Biochemist: The target is a transcriptional regulator from bacteria, and the binder is a small helical protein of 86 residues.
Target sequence: MANEICPVRDVIARISDKWSILSIYALGAYGKLRFSELIHKIDGISHRMLTVTLRNLEGDGYIKRTVYAEVPPRVDYELTELGRSLMQELSGIIGWAEKNGKEILAFRNKK
Starting binder sequence: SSAIISLARYFAYEARRLAEEMDLSDDEELQLAAEAYDVIKELEEVVEKARRGEDEEELAKELRKLIQLYLEIRELFREARARKAQ

Co-folded model of the target and the binder:
């Protein structure tokens, strides 16, 4: 039986956490990165959380993981074409947050 | 400072020993090895920056982050080996 699936809700739910957004942003802003470089770019993220985040983003087709068979081994992450298109949409939201962030924080900290 | 250099070199040596134990034919261990070698490279950069007299406070922060990452890699490697032993 073909069940009605709401792809909008599913897509949004799977990328709406801060770690997914920050990972896509870092790869969009800095290009191809190694795992340790992502750890440095994403303040506060743990190894376990980044591992899960990258696995989910790879599984949904937003990033690709490339293993280089060299000595020592190297693994890089980068946005796919789909990931770059998502980053383009996210940049608008990030810009909005940059513009309005002080005002939002001011309301939050009114007391 | 000599304390930052000494610690960075100690953990670069420890990370190398760890990476050399990993089985590169296993994808999980290959991933952890690549991460460990990246940490080694960054620790060596901390040594060079310290020798050049760069900001000691910032280098200490960087060093602490790299040591924590090494410890996490080590823990994950031990967990992976424990699972494979079952």
């Amino acid at each position: 039986m073909a069940n009605e699936i709401c792809p909008v809700r599913d897509v949004i739910a799977r990328i709406s956490d801060k770690w997914s957004i920050l990972s896509i942003y870092a790869l969009g802003a800095y290009g191809k990165l190694r795992f340790s470089e992502l750890i440095h770019k994403i303040d506060g993220i743990s190894h376990r959380m980044l591992t899960v985040t990258l696995r989910n983003l790879e599984g949904d087709g937003y990033i690709k993981r490339t293993v280089y068979a060299e000595v020592p081994p190297r693994v890089d992450y980068e946005l796919t074409e789909l990931g770059r298109s998502l980053m383009q949409e996210l940049s608008g939201i990030i810009g909005w947050a940059e513009k309005n962030g002080k005002e939002i924080l001011a309301f939050r900290n009114k007391k | 400072s000599s304390a930052i250099i000494s610690l960075a070199r100690y953990f670069a040596y420890e990370a190398r020993r760890l990476a050399e134990e990993m089985d590169l034919s296993d994808d999980e261990e290959l991933q952890l090895a690549a991460e460990a070698y990246d940490v080694i490279k960054e620790l060596e950069e901390v040594v060079e920056k310290a020798r050049r007299g760069e900001d000691e406070e910032e280098l200490a922060k960087e060093l602490r982050k790299l040591i924590q990452l090494y410890l996490e890699i080590r823990e994950l490697f031990r967990e992976a080996r424990a699972r494979k032993a079952q």
Structures and outcomes alike are computed here, not measured, so take every statement about binding as a model's prediction. The first variant replaces glutamate 35 with leucine. Glu35 is in the binder's second helix, where it lies against the target's Phe35 and His47 and hydrogen-bonds to His47. Does the replacement favour binding or disfavour it?

Structural biologist: It disfavours it, by a wide margin in the predictions. The model no longer finds a reliable placement for the binder, so there are no new contacts to read. Leucine could still offer a greasy surface to Phe35, but it cannot hydrogen-bond to His47 through its side chain, and that loss is the likely reason. The starting design remains the incumbent.

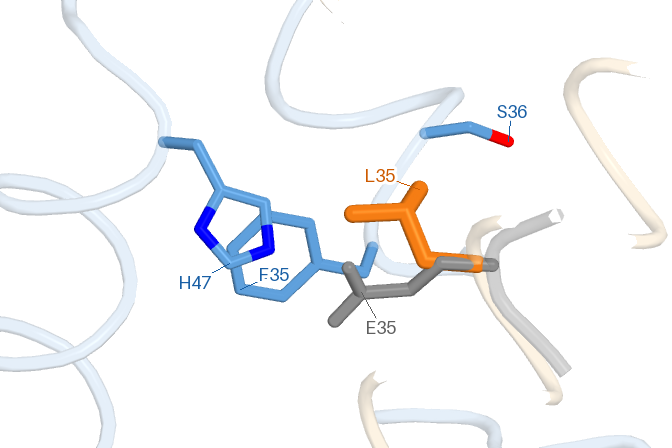
Close-up of binder glutamate 35 to leucine, old side chain gray, new one orange, with target residues Phe35, Ser36 and His47 in blue. Here and below, any dashes link polar atoms that lie close in one sampled model; the discussion ignores those that don't recur across predictions.

Biochemist: Next, isoleucine 40 to valine, also in the second helix. Ile40 has no steady contact with the target. Is this replacement deleterious to binding of the target?

Structural biologist: No, it is predicted to be neutral. Val40 has no steady target contact either. Both side chains are nonpolar and the change in size is small, which probably explains why so little happens. The incumbent stays as it was, with Ile40.

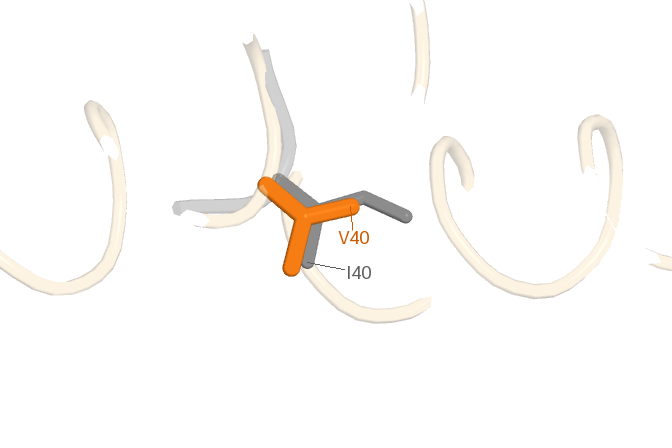
Close-up of binder isoleucine 40 to valine, with no target residue close enough to be drawn.

Biochemist: Now a double variant: leucine 30 to phenylalanine in the second helix, and leucine 69 to tyrosine in the third. Leu30 packs against the target's Val67 and Pro73, and Leu69 against its Ser36. Is it true, as my colleague thinks, that this variant binds the target more poorly than the incumbent? I would value your opinion.

Structural biologist: No, it is predicted to bind more strongly, and it becomes the new incumbent with both replacements. Phe30 keeps Val67 and Pro73 and adds the target's Ala69 and Val75. Tyr69 still rests on Ser36, which the binder's Asp38 now also reaches with a hydrogen bond. There are costs: in this model, Asp27 loses its salt bridge with the target's Arg65, and Glu42 its hydrogen bond to Ser36. The larger aromatic side chains may cover more of the target's surface, but the pair was changed together, so neither earns the credit alone.

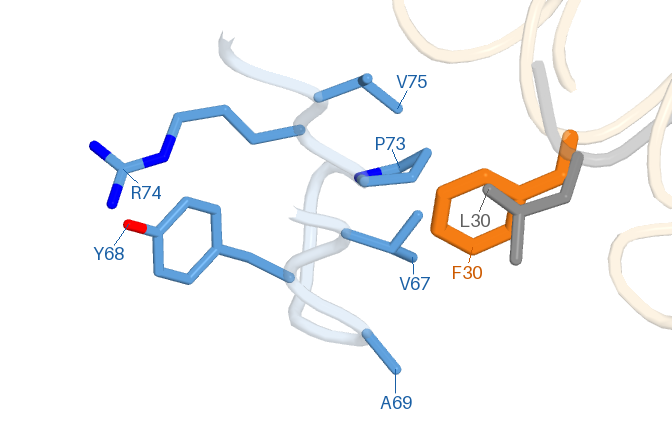
Close-up of binder leucine 30 to phenylalanine, with target residues Val67, Tyr68, Ala69, Pro73, Arg74 and Val75.

Biochemist: Leucine 76 to tyrosine, in the third helix. Leu76 packs against the target's His47. Give me a call: keep, cut, or indifferent?

Structural biologist: Keep; binding is predicted to improve, and Tyr76 joins the incumbent. It holds on to His47 and extends to the target's Arg48 and Thr51. Elsewhere, the binder's Gln31 now packs against Val75 and its Tyr69 against the target's Phe35. Because this is a single replacement, the gain can be traced to it. A likely reason is that tyrosine is larger than leucine and has a polar hydroxyl, which suits a patch of mixed character.

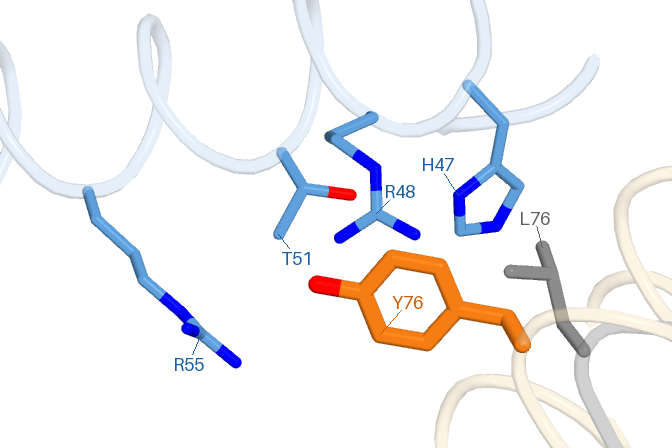
Close-up of binder leucine 76 to tyrosine, with target residues His47, Arg48, Thr51 and Arg55.

Biochemist: Isoleucine 73 to lysine, also in the third helix. Ile73 only grazes the target's His47. Does that favour binding or disfavour it?

Structural biologist: It disfavours it strongly, by prediction, and the model gives no dependable placement. So slight a contact with His47 doesn't explain so large a loss. One possibility is that a charged side chain is poorly tolerated where a nonpolar one sat, perhaps for the sake of the binder's own fold. The incumbent keeps Ile73.

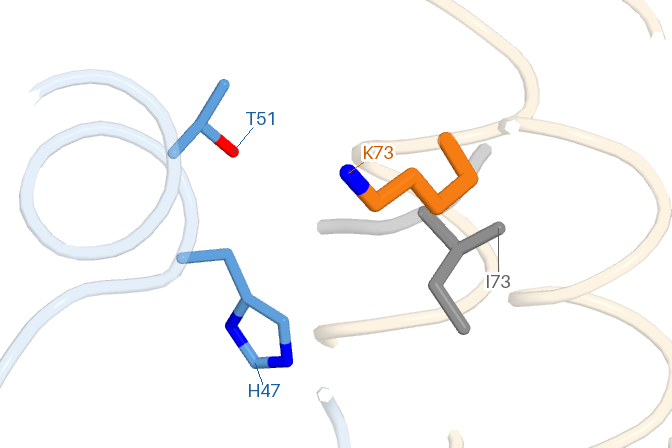
Close-up of binder isoleucine 73 to lysine, with target residues His47 and Thr51.

Biochemist: Leucine 32 to phenylalanine, in the second helix. Leu32 also makes only a glancing contact with His47 of the target. Is the replacement deleterious to binding?

Structural biologist: Yes, strongly deleterious in the predictions. Yet Phe32 touches His47 as lightly as leucine did, so the contacts do not account for the result. Phenylalanine is bulkier, and there may be no room for it at this position, but that is a guess. Leu32 stays in the incumbent.

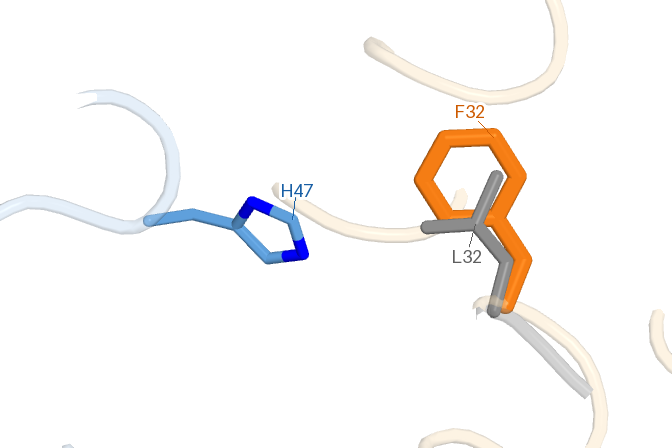
Close-up of binder leucine 32 to phenylalanine, with target residue His47.

Biochemist: The same position again, in a double variant: leucine 32 to glutamate, with leucine 66 to glutamate in the third helix. Leu32 grazes His47, and Leu66 grazes the target's His40. Is it true, as my colleague thinks, that this variant binds more poorly than the incumbent?

Structural biologist: Yes, your colleague is right, and the predicted loss is large. What is striking is how busy Glu32 looks. It forms a salt bridge with the target's Arg34, hydrogen-bonds to Ser36 and to the backbone of Val75, and lies against Phe35 and Arg74. But the binder sits in a different pose, and Glu66 has no steady contact. Putting two charges where two nonpolar residues were may be what upsets the original arrangement, though the variant can't say which matters more. New contacts alone do not make a better binder. The incumbent is unchanged.

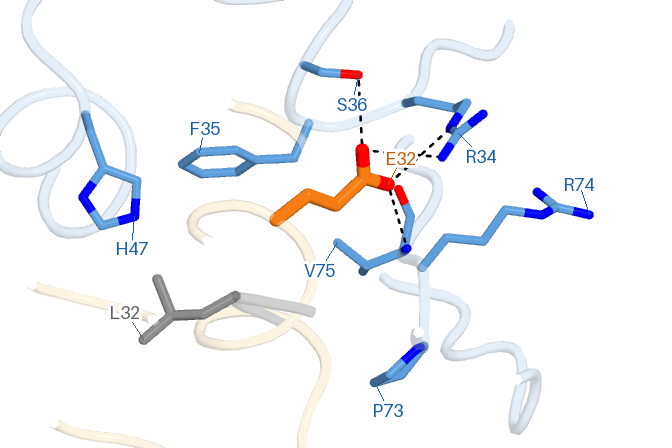
Close-up of binder leucine 32 to glutamate, with target residues Arg34, Phe35, Ser36, His47, Pro73, Arg74 and Val75.

Biochemist: Aspartate 27 to tyrosine, near the start of the second helix. In the incumbent's model, Asp27 again has its salt bridge with the target's Arg65. Keep, cut, or indifferent?

Structural biologist: Cut; binding is predicted to worsen. Tyr27 lies against Arg65, but it has no negative charge to pair with the arginine, and that is the probable reason. The binder's Glu72 gains a hydrogen bond to the backbone of the target's His47, which evidently doesn't make up the difference. Asp27 stays.

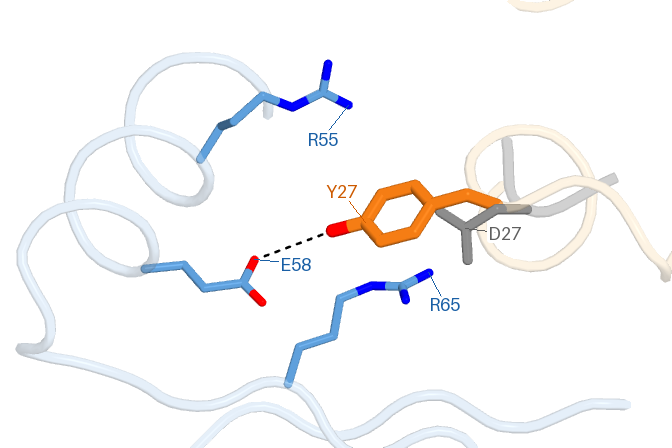
Close-up of binder aspartate 27 to tyrosine, with target residues Arg55, Glu58 and Arg65.

Biochemist: A double variant in the second helix: phenylalanine 30 to methionine and tyrosine 37 to glutamate. Phe30 packs against Val67, Ala69, Pro73 and Val75 of the target, and Tyr37 against its Pro72 and Pro73. Does the pair favour binding or disfavour it?

Structural biologist: It disfavours it, on the model's estimate. Met30 gives up Ala69, and Glu37 keeps Pro72 but lets go of Pro73. Two other contacts disappear: the hydrogen bond from Gln31 to the target's Tyr77, and the packing of Ala34 on Arg74. Trading an aromatic ring for a charge beside two prolines seems a poor exchange, but the methionine could share the blame. The incumbent keeps Phe30 and Tyr37.

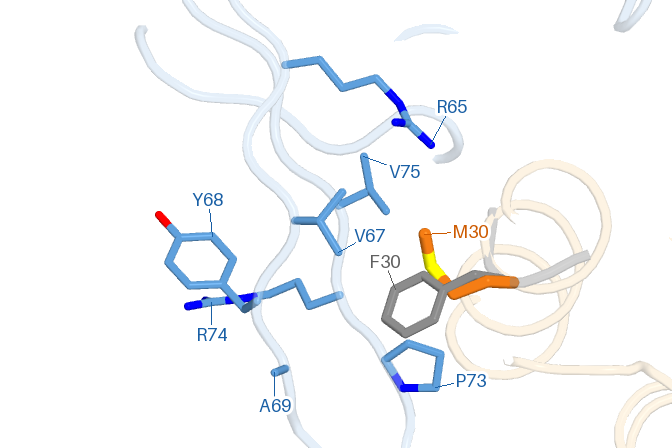
Close-up of binder phenylalanine 30 to methionine, with target residues Arg65, Val67, Tyr68, Ala69, Pro73, Arg74 and Val75.

Biochemist: Alanine 34 to tyrosine, in the middle of that helix's contact surface. Ala34 packs against the target's Pro73 and Arg74. Is this deleterious to binding of the target?

Structural biologist: Yes, severely so in the predictions, with no trustworthy placement left. Alanine is small and already lies close to the target, so the likeliest explanation is that a side chain as large as tyrosine does not fit between the two. Ala34 is retained.

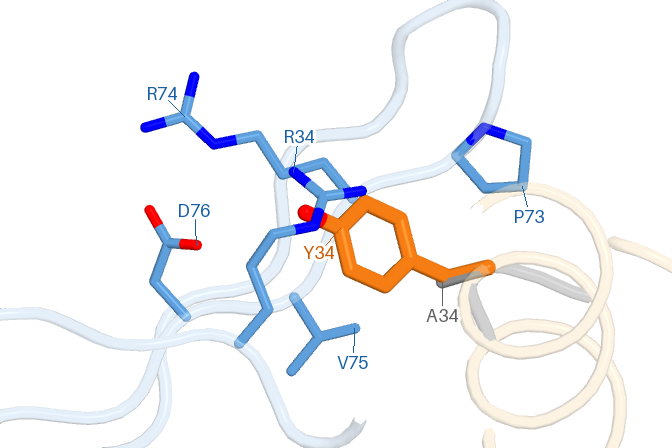
Close-up of binder alanine 34 to tyrosine, the variant laid onto the earlier design's pose, with target residues Arg34, Pro73, Arg74, Val75 and Asp76.

Biochemist: Another pair: tyrosine 37 to arginine, and glutamate 79 to glutamine in the third helix. Tyr37 covers the target's Pro72 and Pro73, while Glu79 forms a salt bridge with its Arg48. Is it true, as my colleague thinks, that this variant binds more poorly than the incumbent?

Structural biologist: Yes, your colleague is right; the predicted drop is large, and the binder is no longer placed with any certainty. Arginine lacks tyrosine's aromatic ring, and glutamine lacks the charge needed for a salt bridge with Arg48. Either loss could contribute, and the variant does not separate them. Both original residues stay in the incumbent.

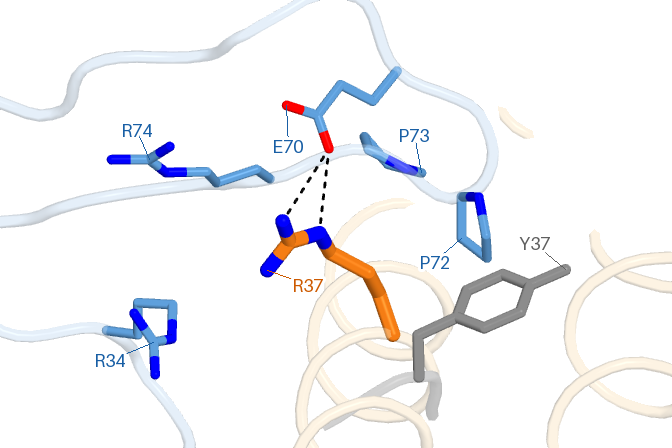
Close-up of binder tyrosine 37 to arginine, with target residues Arg34, Glu70, Pro72, Pro73 and Arg74.

Biochemist: Glutamate 28 to tyrosine with glutamate 42 to leucine, both in the second helix. Glu28 has no steady target contact; Glu42 hydrogen-bonds to the target's His40. Keep, cut, or indifferent?

Structural biologist: Cut; binding is predicted to worsen greatly. Tyr28 finds no steady contact, and Leu42 merely brushes His40. Gln31 also loses its packing on Val75. Leucine's side chain can't replace the hydrogen bond to His40, which may be part of the story, but Tyr28 could be doing harm that the contacts don't show. The incumbent keeps both glutamates.

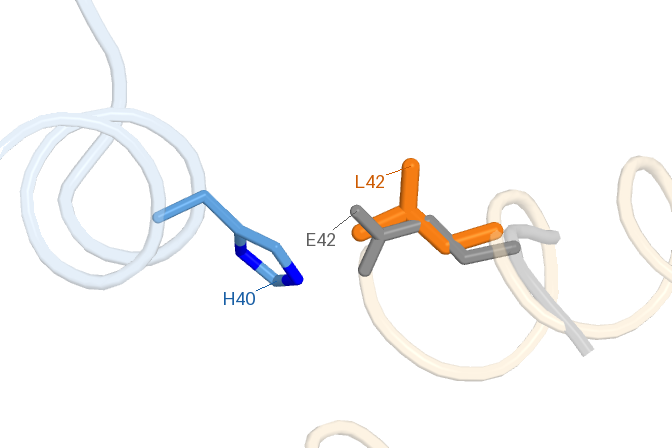
Close-up of binder glutamate 42 to leucine, with target residue His40.

Biochemist: Leucine 24 to valine, in the loop before the second helix. Leu24 has a slight contact with the target's Pro73. Does this favour binding or disfavour it?

Structural biologist: Neither, it seems, from the predictions. Val24 has the same slight contact with Pro73. One nonpolar side chain replaces another of similar size at the edge of the interface, so a flat result is plausible. Leu24 remains.

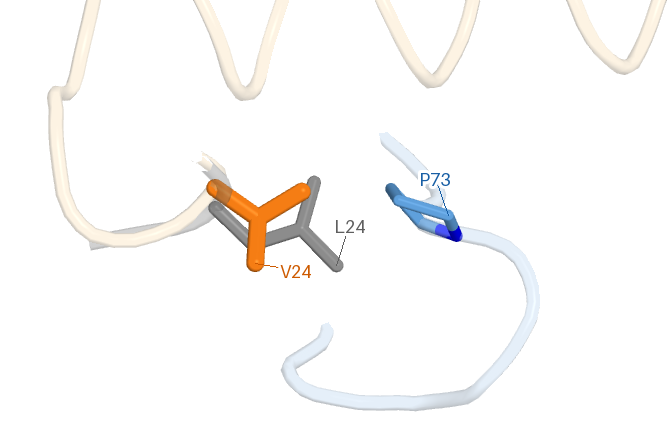
Close-up of binder leucine 24 to valine, with target residue Pro73.

Biochemist: Back to glutamate 35, this time to lysine, together with glutamate 42 to glutamine. Glu35 packs against Phe35 and His47 of the target and hydrogen-bonds to His47; Glu42 hydrogen-bonds to His40. Is the pair deleterious to binding?

Structural biologist: Yes, highly deleterious by prediction, and again the model cannot settle on a placement. Lysine reverses the charge at position 35, which probably does not suit this site. That agrees with the leucine variant, where position 35 was changed alone. What glutamine 42 adds cannot be told. Both glutamates stay in the incumbent.

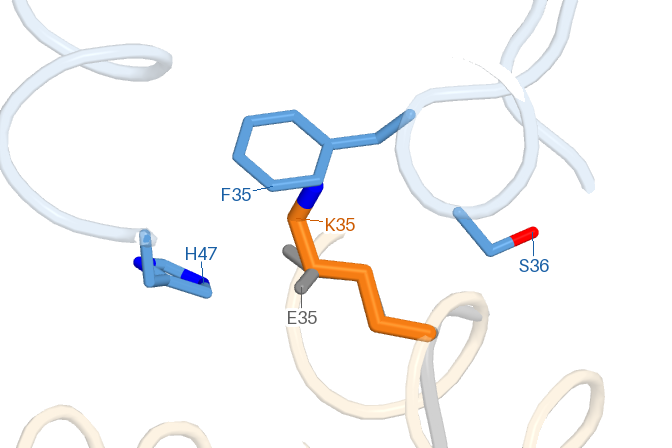
Close-up of binder glutamate 35 to lysine, the variant laid onto the earlier design's pose, with target residues Phe35, Ser36 and His47.

Biochemist: Aspartate 27 once more, now to proline. Asp27 holds the salt bridge with the target's Arg65. Is it true, as my colleague thinks, that this variant binds more poorly than the incumbent?

Structural biologist: Yes, your colleague is right, according to the model. Pro27 hardly meets Arg65. As with tyrosine here, Glu72 picks up a hydrogen bond to the backbone of His47, and as before the overall result is worse. The two variants share the loss of the negative charge facing Arg65, the simplest explanation for both. The incumbent still has Asp27.

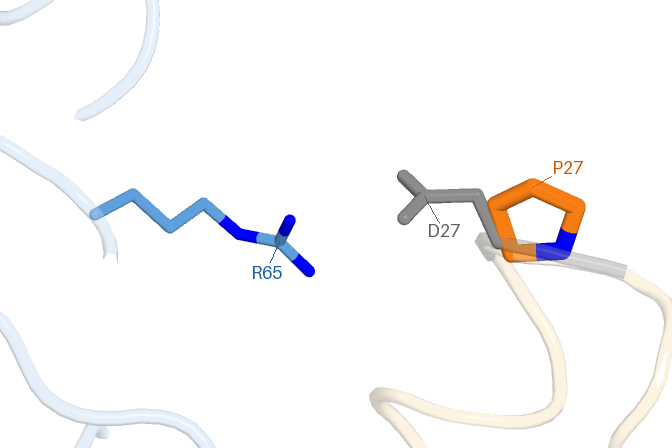
Close-up of binder aspartate 27 to proline, with target residue Arg65.

Biochemist: Leucine 66 to isoleucine, in the third helix. Leu66 just grazes the target's His40. Keep, cut, or indifferent?

Structural biologist: Keep; binding is predicted to improve, and Ile66 enters the incumbent. Its own contact with His40 is as light as leucine's. The visible change is nearby, where the binder's Tyr69 now packs against His40. Perhaps the altered side-chain shape lets that tyrosine settle better, but the contacts only hint at this.

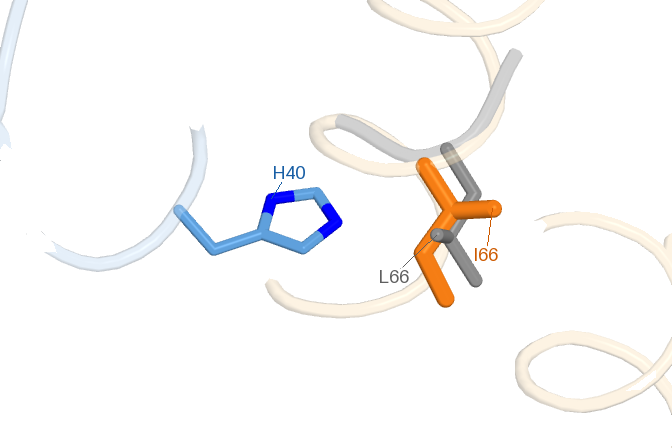
Close-up of binder leucine 66 to isoleucine, with target residue His40.

Biochemist: Phenylalanine 30 back to leucine, in the second helix. Phe30 packs against the target's Val67, Ala69, Pro73 and Val75. Does the replacement favour binding or disfavour it?

Structural biologist: Neither, it seems; predicted binding is about level. Leu30 keeps Val67 and Pro73 but loses Ala69 and Val75, and Ala34 no longer packs on Arg74. In return, the binder's Leu24 packs more firmly on Pro73. Both side chains are nonpolar, which may be enough here. Phe30 stays, though its share in the earlier double variant's gain now looks uncertain.

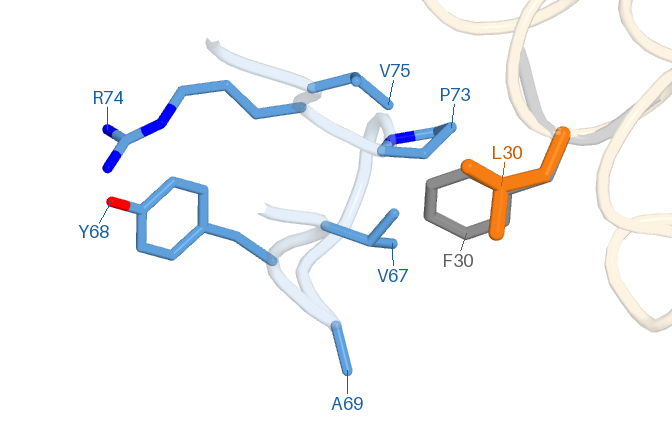
Close-up of binder phenylalanine 30 to leucine, with target residues Val67, Tyr68, Ala69, Pro73, Arg74 and Val75.

Biochemist: Which design stands at the end, and what does it carry?

Structural biologist: The best is the isoleucine 66 variant. It differs from the start by Phe30, Ile66, Tyr69 and Tyr76, and is predicted to bind far better than the starting design, with a confidently modelled interface.
Final binder sequence: SSAIISLARYFAYEARRLAEEMDLSDDEEFQLAAEAYDVIKELEEVVEKARRGEDEEELAKELRKIIQYYLEIREYFREARARKAQ

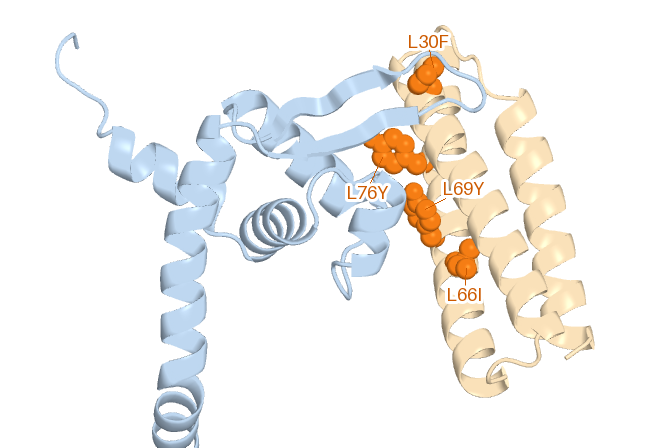
The whole final complex, target pale blue and binder pale orange, with the side chains that differ from the start shown as orange spheres.

Biochemist: So what does this target want from a binder?

Structural biologist: The predictions favor two neighbouring helices with distinct jobs. On the second, position 27 should be negative, to pair with the target's Arg65. Position 30 should be nonpolar; phenylalanine and leucine score alike, and methionine was seen only alongside another change. Position 34 should stay small against Pro73 and Arg74. Position 35 wants glutamate for His47, since neither leucine nor lysine serves. Tyrosine looks best at 37, over Pro72 and Pro73, and glutamate at 42, near His40, though both were only ever changed in pairs. Asp38, paired with Arg34, was never varied, but its charge makes sense there.

On the third helix, tyrosine at 76 is the clearest gain, lying against His47. Tyrosine at 69, reaching Phe35, Ser36, Ile39 and His40, looks helpful but arrived with Phe30. Glu79 suits Arg48, with the same caution about paired changes.

What to avoid is bulk at 34, loss of the negative charge at 27 or 35, and careless changes at positions that hardly touch the target. Phenylalanine at 32 and lysine at 73 are both predicted to be very costly, even though the residues they replace barely meet the target.